Side-chain substitutions in a minibinder against a Serratia DUF7716 domain-containing protein

Target, the DUF7716 domain-containing protein from Serratia: MEEEIKMITLKLAEVLDNPEGIDWRHALYLPSNKETWNINVLALVMDPDDVDSDEPDADPEEVKKMGYMYVLTMQDVNSVVENIREQKNIISSEELYEALMFYYRNDAFIVV

Starting minibinder: MEIRNREKKFPALRTKKTAPQYFEFRRKQISKDFEKILDSDDPDKVSPRFYYDLLRKIILFFYLYYYYYILPPLQ

Predicted starting complex, target first:
Amino acid sequence: MEEEIKMITLKLAEVLDNPEGIDWRHALYLPSNKETWNINVLALVMDPDDVDSDEPDADPEEVKKMGYMYVLTMQDVNSVVENIREQKNIISSEELYEALMFYYRNDAFIVV
Amino acid sequence: MEIRNREKKFPALRTKKTAPQYFEFRRKQISKDFEKILDSDDPDKVSPRFYYDLLRKIILFFYLYYYYYILPPLQ
Repeated sequence: MEEEIKMITLKLAEVLDNPEGIDWRHALYLPSNKETWNINVLALVMDPDDVDSDEPDADPEEVKKMGYMYVLTMQDVNSVVENIREQKNIISSEELYEALMFYYRNDAFIVV
Repeated sequence: MEIRNREKKFPALRTKKTAPQYFEFRRKQISKDFEKILDSDDPDKVSPRFYYDLLRKIILFFYLYYYYYILPPLQ
């Protein structure tokens, strides 16, 4: 099969456990209703350039139809996880989630 | 309490007690982003969103640096 898988669906906890196993050029998408976000929410990961627009904030139609929104590049997700792991030797999944949410909300890394 | 004032105006400086950690963490992040680009054999496959985000982080870094540097200490 010569076609690449365009979209990967997995729990957010699984993304945060091993973000380096995901293409750094892809993006993380979560449901548009932020009230549903938690570590177990179903995440979408795919190439943010899978669009017919040159606009930098255009989203793939599949993401929009599912009611998902762009959150961060996977490179930024990797940076968050690396940062918190450099600050503490033992990091729970919930701490990874809190670090991600802190970064998303504050545009800065959490300090523990 | 000076931390509280800076946090209200610039939430990105809400980190525990030190703006220097914000700048060091961001500098390291920007450096790693450049390393990814330089190590990539195919820059055309890097999303415009990545480049715009990287540019945004660089501009914000210097803007906050000058804002932090030119203000009187809020201690």

Every structure and every effect on binding described here was predicted by computation, and none was measured.

(1) With Q21W+K32H+K36M+P48Y, the modelled interface deteriorated sharply relative to the parent, here the starting design. The binder's Gln21 had rested on target Val111, its Lys32 had formed a salt bridge with target Glu82, and its Lys36 had lain against target Trp24 and Gln75. The candidate could not be placed reliably, so its new contacts were unknown.

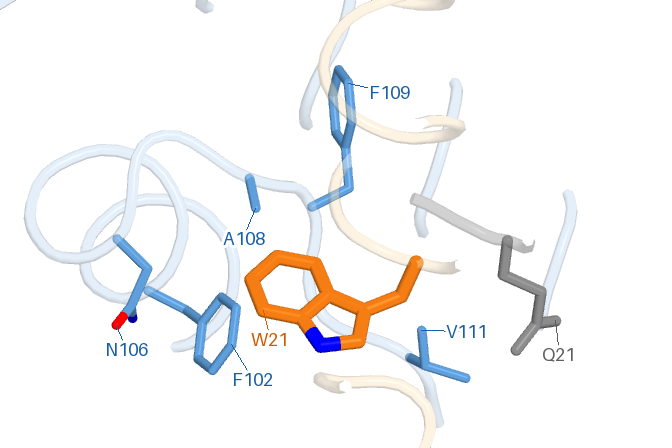
Q21W on the parent's pose near target Phe102 and Val111, with the old side chain gray, the new one orange and target residues blue. The close-ups each come from a single predicted structure, whose polar contacts are dashed; some don't hold up in repeat predictions, and the text doesn't count them.

(2) K17P+Q29E+Y52R+L60K improved the modelled interface, and this candidate became the parent. In the binder's third helix, Tyr52 had leaned on target Pro56, whereas Arg52 hydrogen-bonded to that residue's backbone and paired with target Asp57. Lys60 formed a salt bridge with target Asp107, which leucine had only grazed. Positive charge appeared to suit this acidic surface.

Pro17 met target Phe102, where lysine had found no steady partner. Nearby, the binder's Arg14 gained a salt bridge with target Glu98, and its Thr15 a backbone-to-backbone hydrogen bond with target Val111, perhaps because proline stiffened the loop. Glu29 kept the hydrogen bond to target Tyr103 but brought a like charge near target Asp76, so not every substitution necessarily helped.

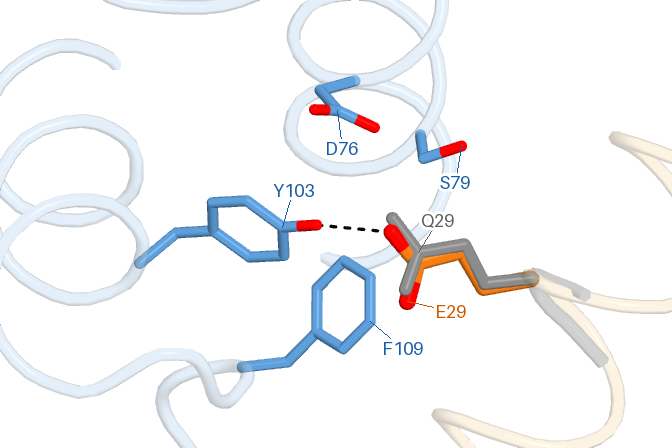
Q29E beside target Asp76, Ser79, Tyr103 and Phe109.

(3) L13N+K32E+K45L+V46L caused a large deterioration in the modelled interface, leaving no dependable pose. The binder's Lys45 and Val46 had lain against target Arg25 and Trp24, respectively. Reversing the charge of Lys32 may have turned attraction to target Glu82 into repulsion.

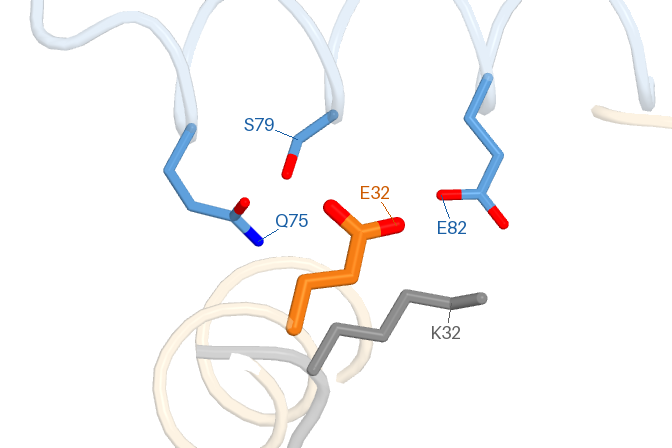
K32E on the parent's pose, with target Gln75, Ser79 and Glu82.

(4) The modelled interface deteriorated greatly with F25I+K32Y+D33S+K36Y, and the binder's position became uncertain. Its second helix gave up the ring that met target Phe109, the charge that paired with target Glu82 and the aspartate that hydrogen-bonded to target Gln75. Any of these losses, or that of Lys36, could have mattered.

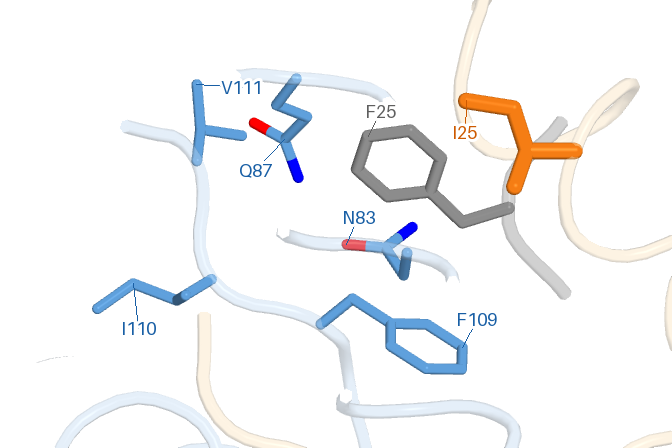
F25I on the parent's pose, near target Asn83, Gln87 and Phe109.

(5) Under R14K+F25T+K32D+D53P, the modelled interface deteriorated severely, and no credible complex emerged. The binder's Arg14 had engaged target Glu98 and Ile110, and its Phe25 had touched target Phe109. Besides shortening those side chains, the candidate put an acid at the position facing target Glu82 and a proline within the third helix, which may have distorted it.

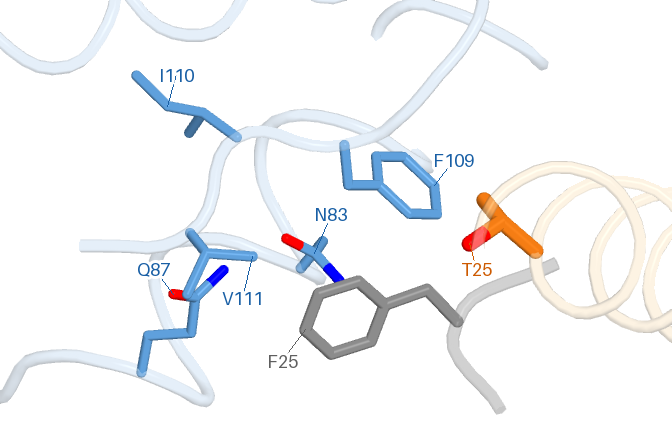
F25T with target Asn83, Gln87 and Phe109.

(6) R26V+K28R+S47F+R56H brought a steep deterioration of the modelled interface, with no trustworthy pose. The binder's Arg26 and Arg56 had formed salt bridges with target Asp107, which valine and a mostly neutral histidine were unlikely to sustain. Phe47 also lacked the hydroxyl of the serine that had hydrogen-bonded to target Asp49.

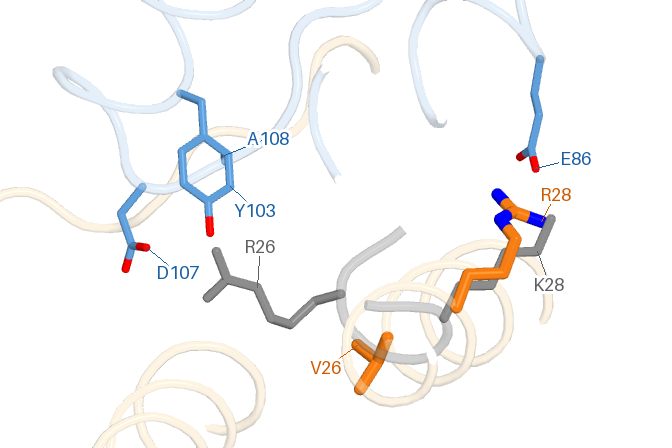
R26V+K28R on the parent's pose, with target Glu86, Tyr103 and Asp107.

(7) For K28I+E29H+K36R+D53P, the modelled interface deteriorated heavily, and the new contacts could not be resolved. In the parent, Glu29 had engaged target Tyr103 and Phe109, while Lys36 had met target Trp24 and Gln75. The helical proline was again a suspect, although its effect was not isolated.

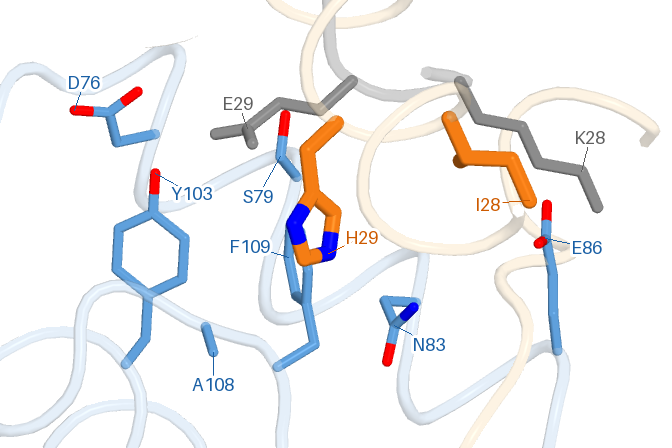
K28I+E29H on the parent's pose, near target Asp76, Glu86, Tyr103 and Phe109.

(8) Y22L+K45F+R49L+F50L made the modelled interface deteriorate, though less drastically. The binder's Arg49 had formed salt bridges with target Asp57 and Asp59, whereas Leu49 offered only packing against target Pro48, Tyr70 and Thr73. Leu50 stayed on target Trp24 but left Gln75, Phe45 remained against target Arg25, and Leu22 lost the tyrosine's contact with target Ala108. The new packing apparently did not repay the lost charge pairing and aromatic surface.

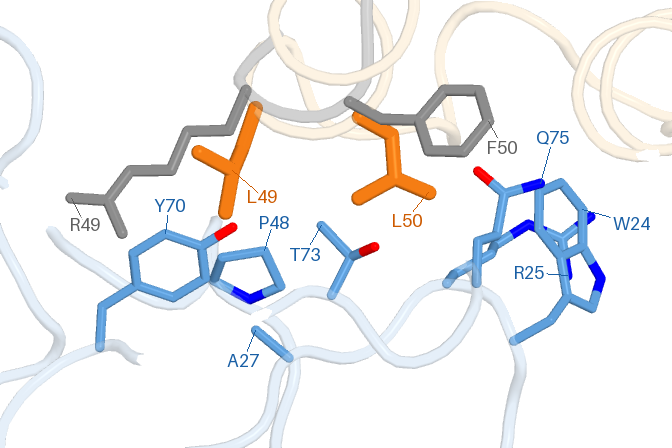
R49L+F50L among target Trp24, Arg25, Pro48, Tyr70 and Thr73.

(9) With R14M+P17F+S40L+K57H, the modelled interface deteriorated sharply. The binder's Met14 found no steady partner in place of target Glu98 and Ile110, its Phe17 met target Val111 instead of Phe102, and its Thr15 lost the backbone hydrogen bond. His57 only brushed target Asp76, the lysine's salt-bridge partner. These losses seemed to outweigh the new packing of Leu40 on target Trp24.

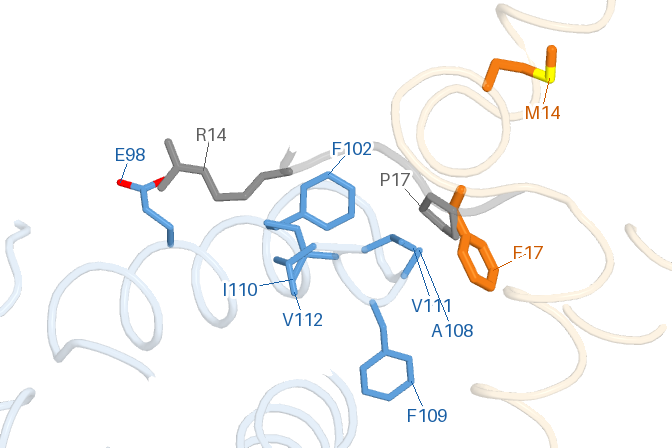
R14M+P17F with target Glu98, Phe102, Ile110 and Val111.

(10) With E7I+S40E+P48K+P72L, the modelled interface improved, and all four substitutions passed into the new parent. The binder's Ser40 had scarcely reached target Trp24, but Glu40 formed a salt bridge with target Arg25, a basic spot on a largely acidic surface. Lys48 lay against target Asp49 and made a backbone hydrogen bond to it, plausibly through the amide hydrogen that proline lacks. Elsewhere, the binder's Arg14 added a salt bridge with target Glu95, and its Ser47 traded the hydrogen bond to target Asp49 for packing on Pro48. Binder positions 7 and 72 made no steady contact before or after, so any contribution from them went unexplained.

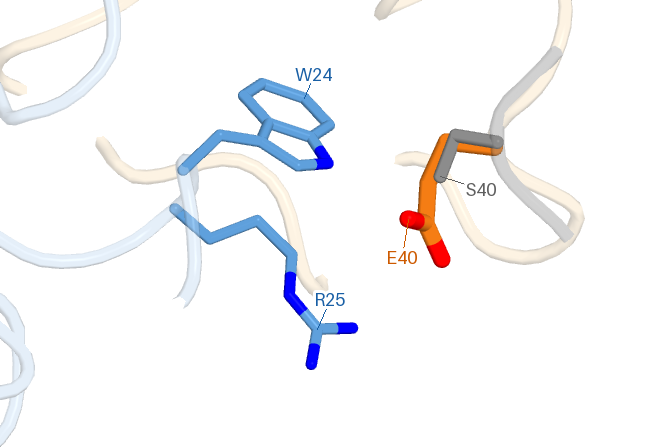
S40E beside target Trp24 and Arg25.

(11) R26H+K28I+R49E+K57D led to a large deterioration of the modelled interface, and no reliable placement was found. The binder's Arg49 had paired with target Asp57 and Asp59, and its Lys57 with target Asp76. Acids at these positions probably repelled those partners, while His26 was an unlikely match for target Asp107.

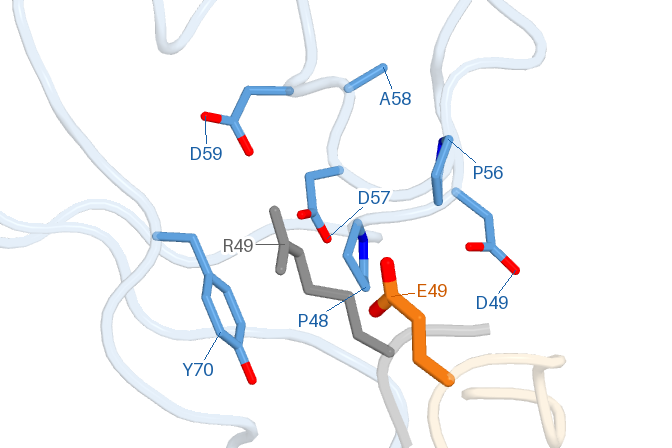
R49E on the parent's pose, near target Pro48, Asp57, Asp59 and Tyr70.

(12) The modelled interface deteriorated greatly under R26Y+E29Y+E40Q+D53T. The binder's Tyr26 still hydrogen-bonded to target Asp107 but lacked the salt bridge, and Gln40 lost the one with target Arg25. Tyr29 left target Tyr103 and spread over target Ser79, Glu82 and Asn83. Neither this packing nor the removal of like charges near target Asp76 rescued the candidate, suggesting that the charge pairs mattered more.

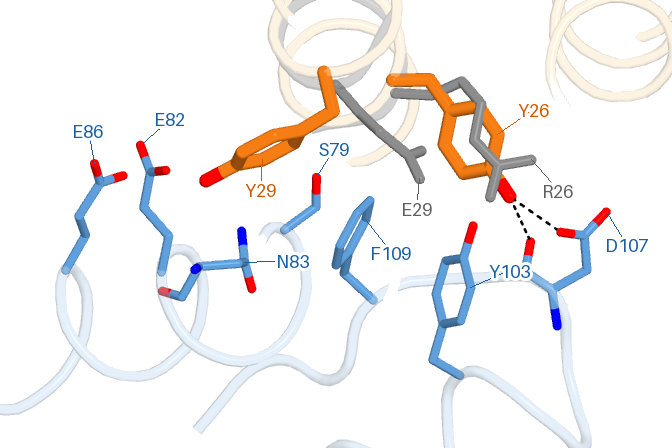
R26Y+E29Y with target Ser79, Glu82, Asn83, Asp107 and Phe109.

(13) After K16I+P17M+K45Y+K48N, the modelled interface deteriorated severely, leaving the pose in doubt. In the parent, Lys16 and Pro17 had rested on target Phe102, Lys45 on target Arg25 and Lys48 on target Asp49. Loop shape may have counted for more than hydrophobicity near target Phe102, but the contacts could not establish this.

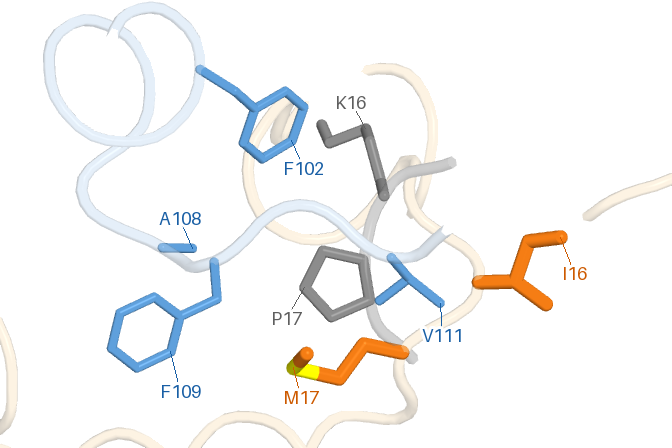
K16I+P17M near target Phe102, Ala108, Phe109 and Val111.

(14) I37L+R49L+D53S+R56E produced a steep deterioration in the modelled interface. The binder's Leu49 sat against target Trp24 and Arg25 instead of the arginine's acidic partners, and Glu56 made no steady contact where arginine had paired with target Asp107. Although the binder's Lys45 gained salt bridges with target Asp47 and Asp49, these apparently could not compensate for the missing arginines.

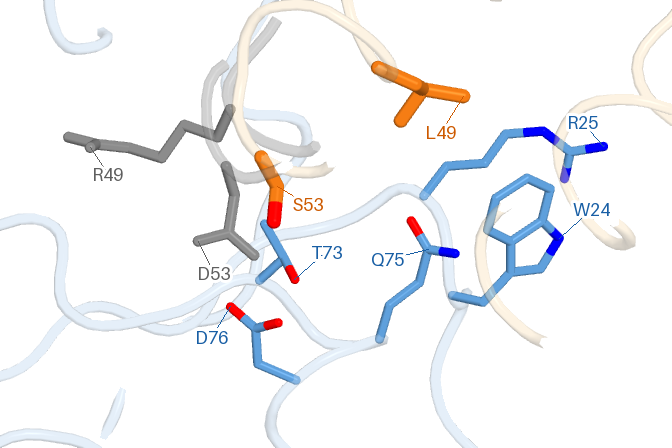
R49L+D53S with target Trp24, Arg25, Thr73 and Asp76, the parent laid onto the candidate's pose.

(15) With F10Y+Y22D+K36W+K57R, the modelled interface deteriorated heavily, and the binder adopted a different pose. Its Trp36 met target Trp24 and Arg25 but not Gln75, and its Asp22 touched target Phe109 in place of Ala108. Tyr10 reached target Tyr104, and Arg57 kept the salt bridge with target Asp76, so the individual contacts did not readily explain the outcome.

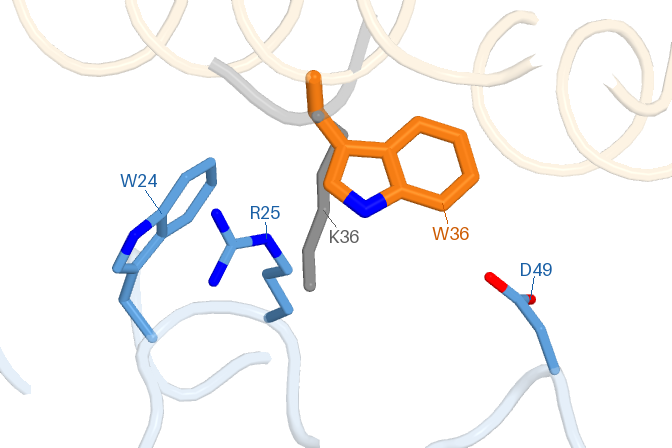
K36W with target Trp24, Arg25 and Asp49, the parent laid onto the candidate's pose.

(16) R14M+R26M+K45I+D53E made the modelled interface deteriorate sharply, with no convincing pose. Methionine lacked the charge that had linked the binder's Arg14 to target Glu95 and Glu98, and its Arg26 to target Asp107. The longer Glu53 may also have pressed negative charge closer to target Asp76.

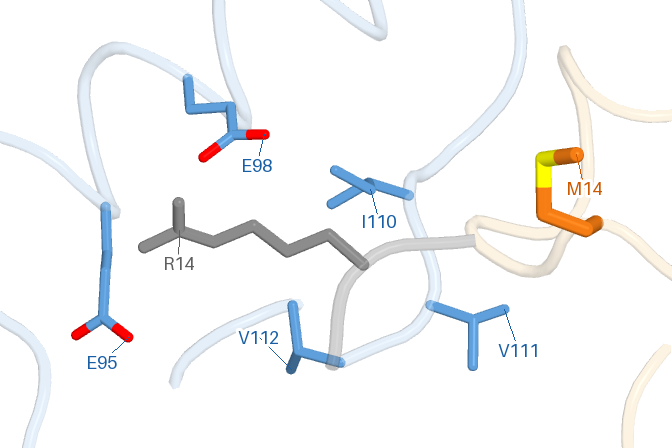
R14M on the parent's pose, near target Glu95, Glu98 and Ile110.

The best design was candidate 10, which carried K17P+Q29E+Y52R+L60K together with E7I+S40E+P48K+P72L. Its modelled interface was greatly improved over the start and was predicted with confidence.

Final minibinder: MEIRNRIKKFPALRTKPTAPQYFEFRRKEISKDFEKILDEDDPDKVSKRFYRDLLRKIIKFFYLYYYYYILLPLQ

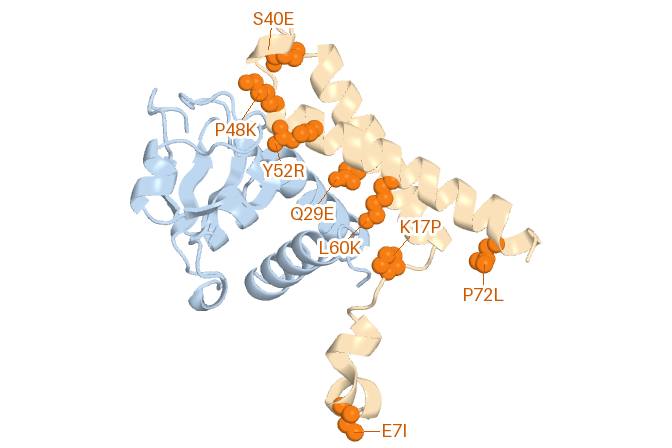
The whole final complex, with the target pale blue, the binder pale orange and side chains that differ from the start as orange spheres.

The predictions favored a binder that met this target's acidic residues with long, basic side chains. The binder's Arg14 paired with target Glu95 and Glu98, Lys32 with target Glu82, and Lys57 with target Asp76. Arg49 and Arg52 engaged the target loop around Asp57, while Arg26, Arg56 and Lys60 converged on target Asp107. An acid at binder position 40 complemented target Arg25.

The favored design also covered the target's aromatic residues, with binder Lys16 and Pro17 on Phe102, binder Phe25 on Phe109, and binder Lys36, Val46 and Phe50 on Trp24. Backbone hydrogen bonds tied binder positions 15 and 48 to target Val111 and Asp49.

The predictions disfavored neutralizing or reversing the paired basic residues, exchanging them for hydrophobic packing, shrinking the contacting aromatic side chains and placing proline at binder position 53. Even the binder's Asp53 and Lys45, each close to a like charge, were never replaced in an improved candidate. Because substitutions always came in groups, these preferences remained inferences about any single position.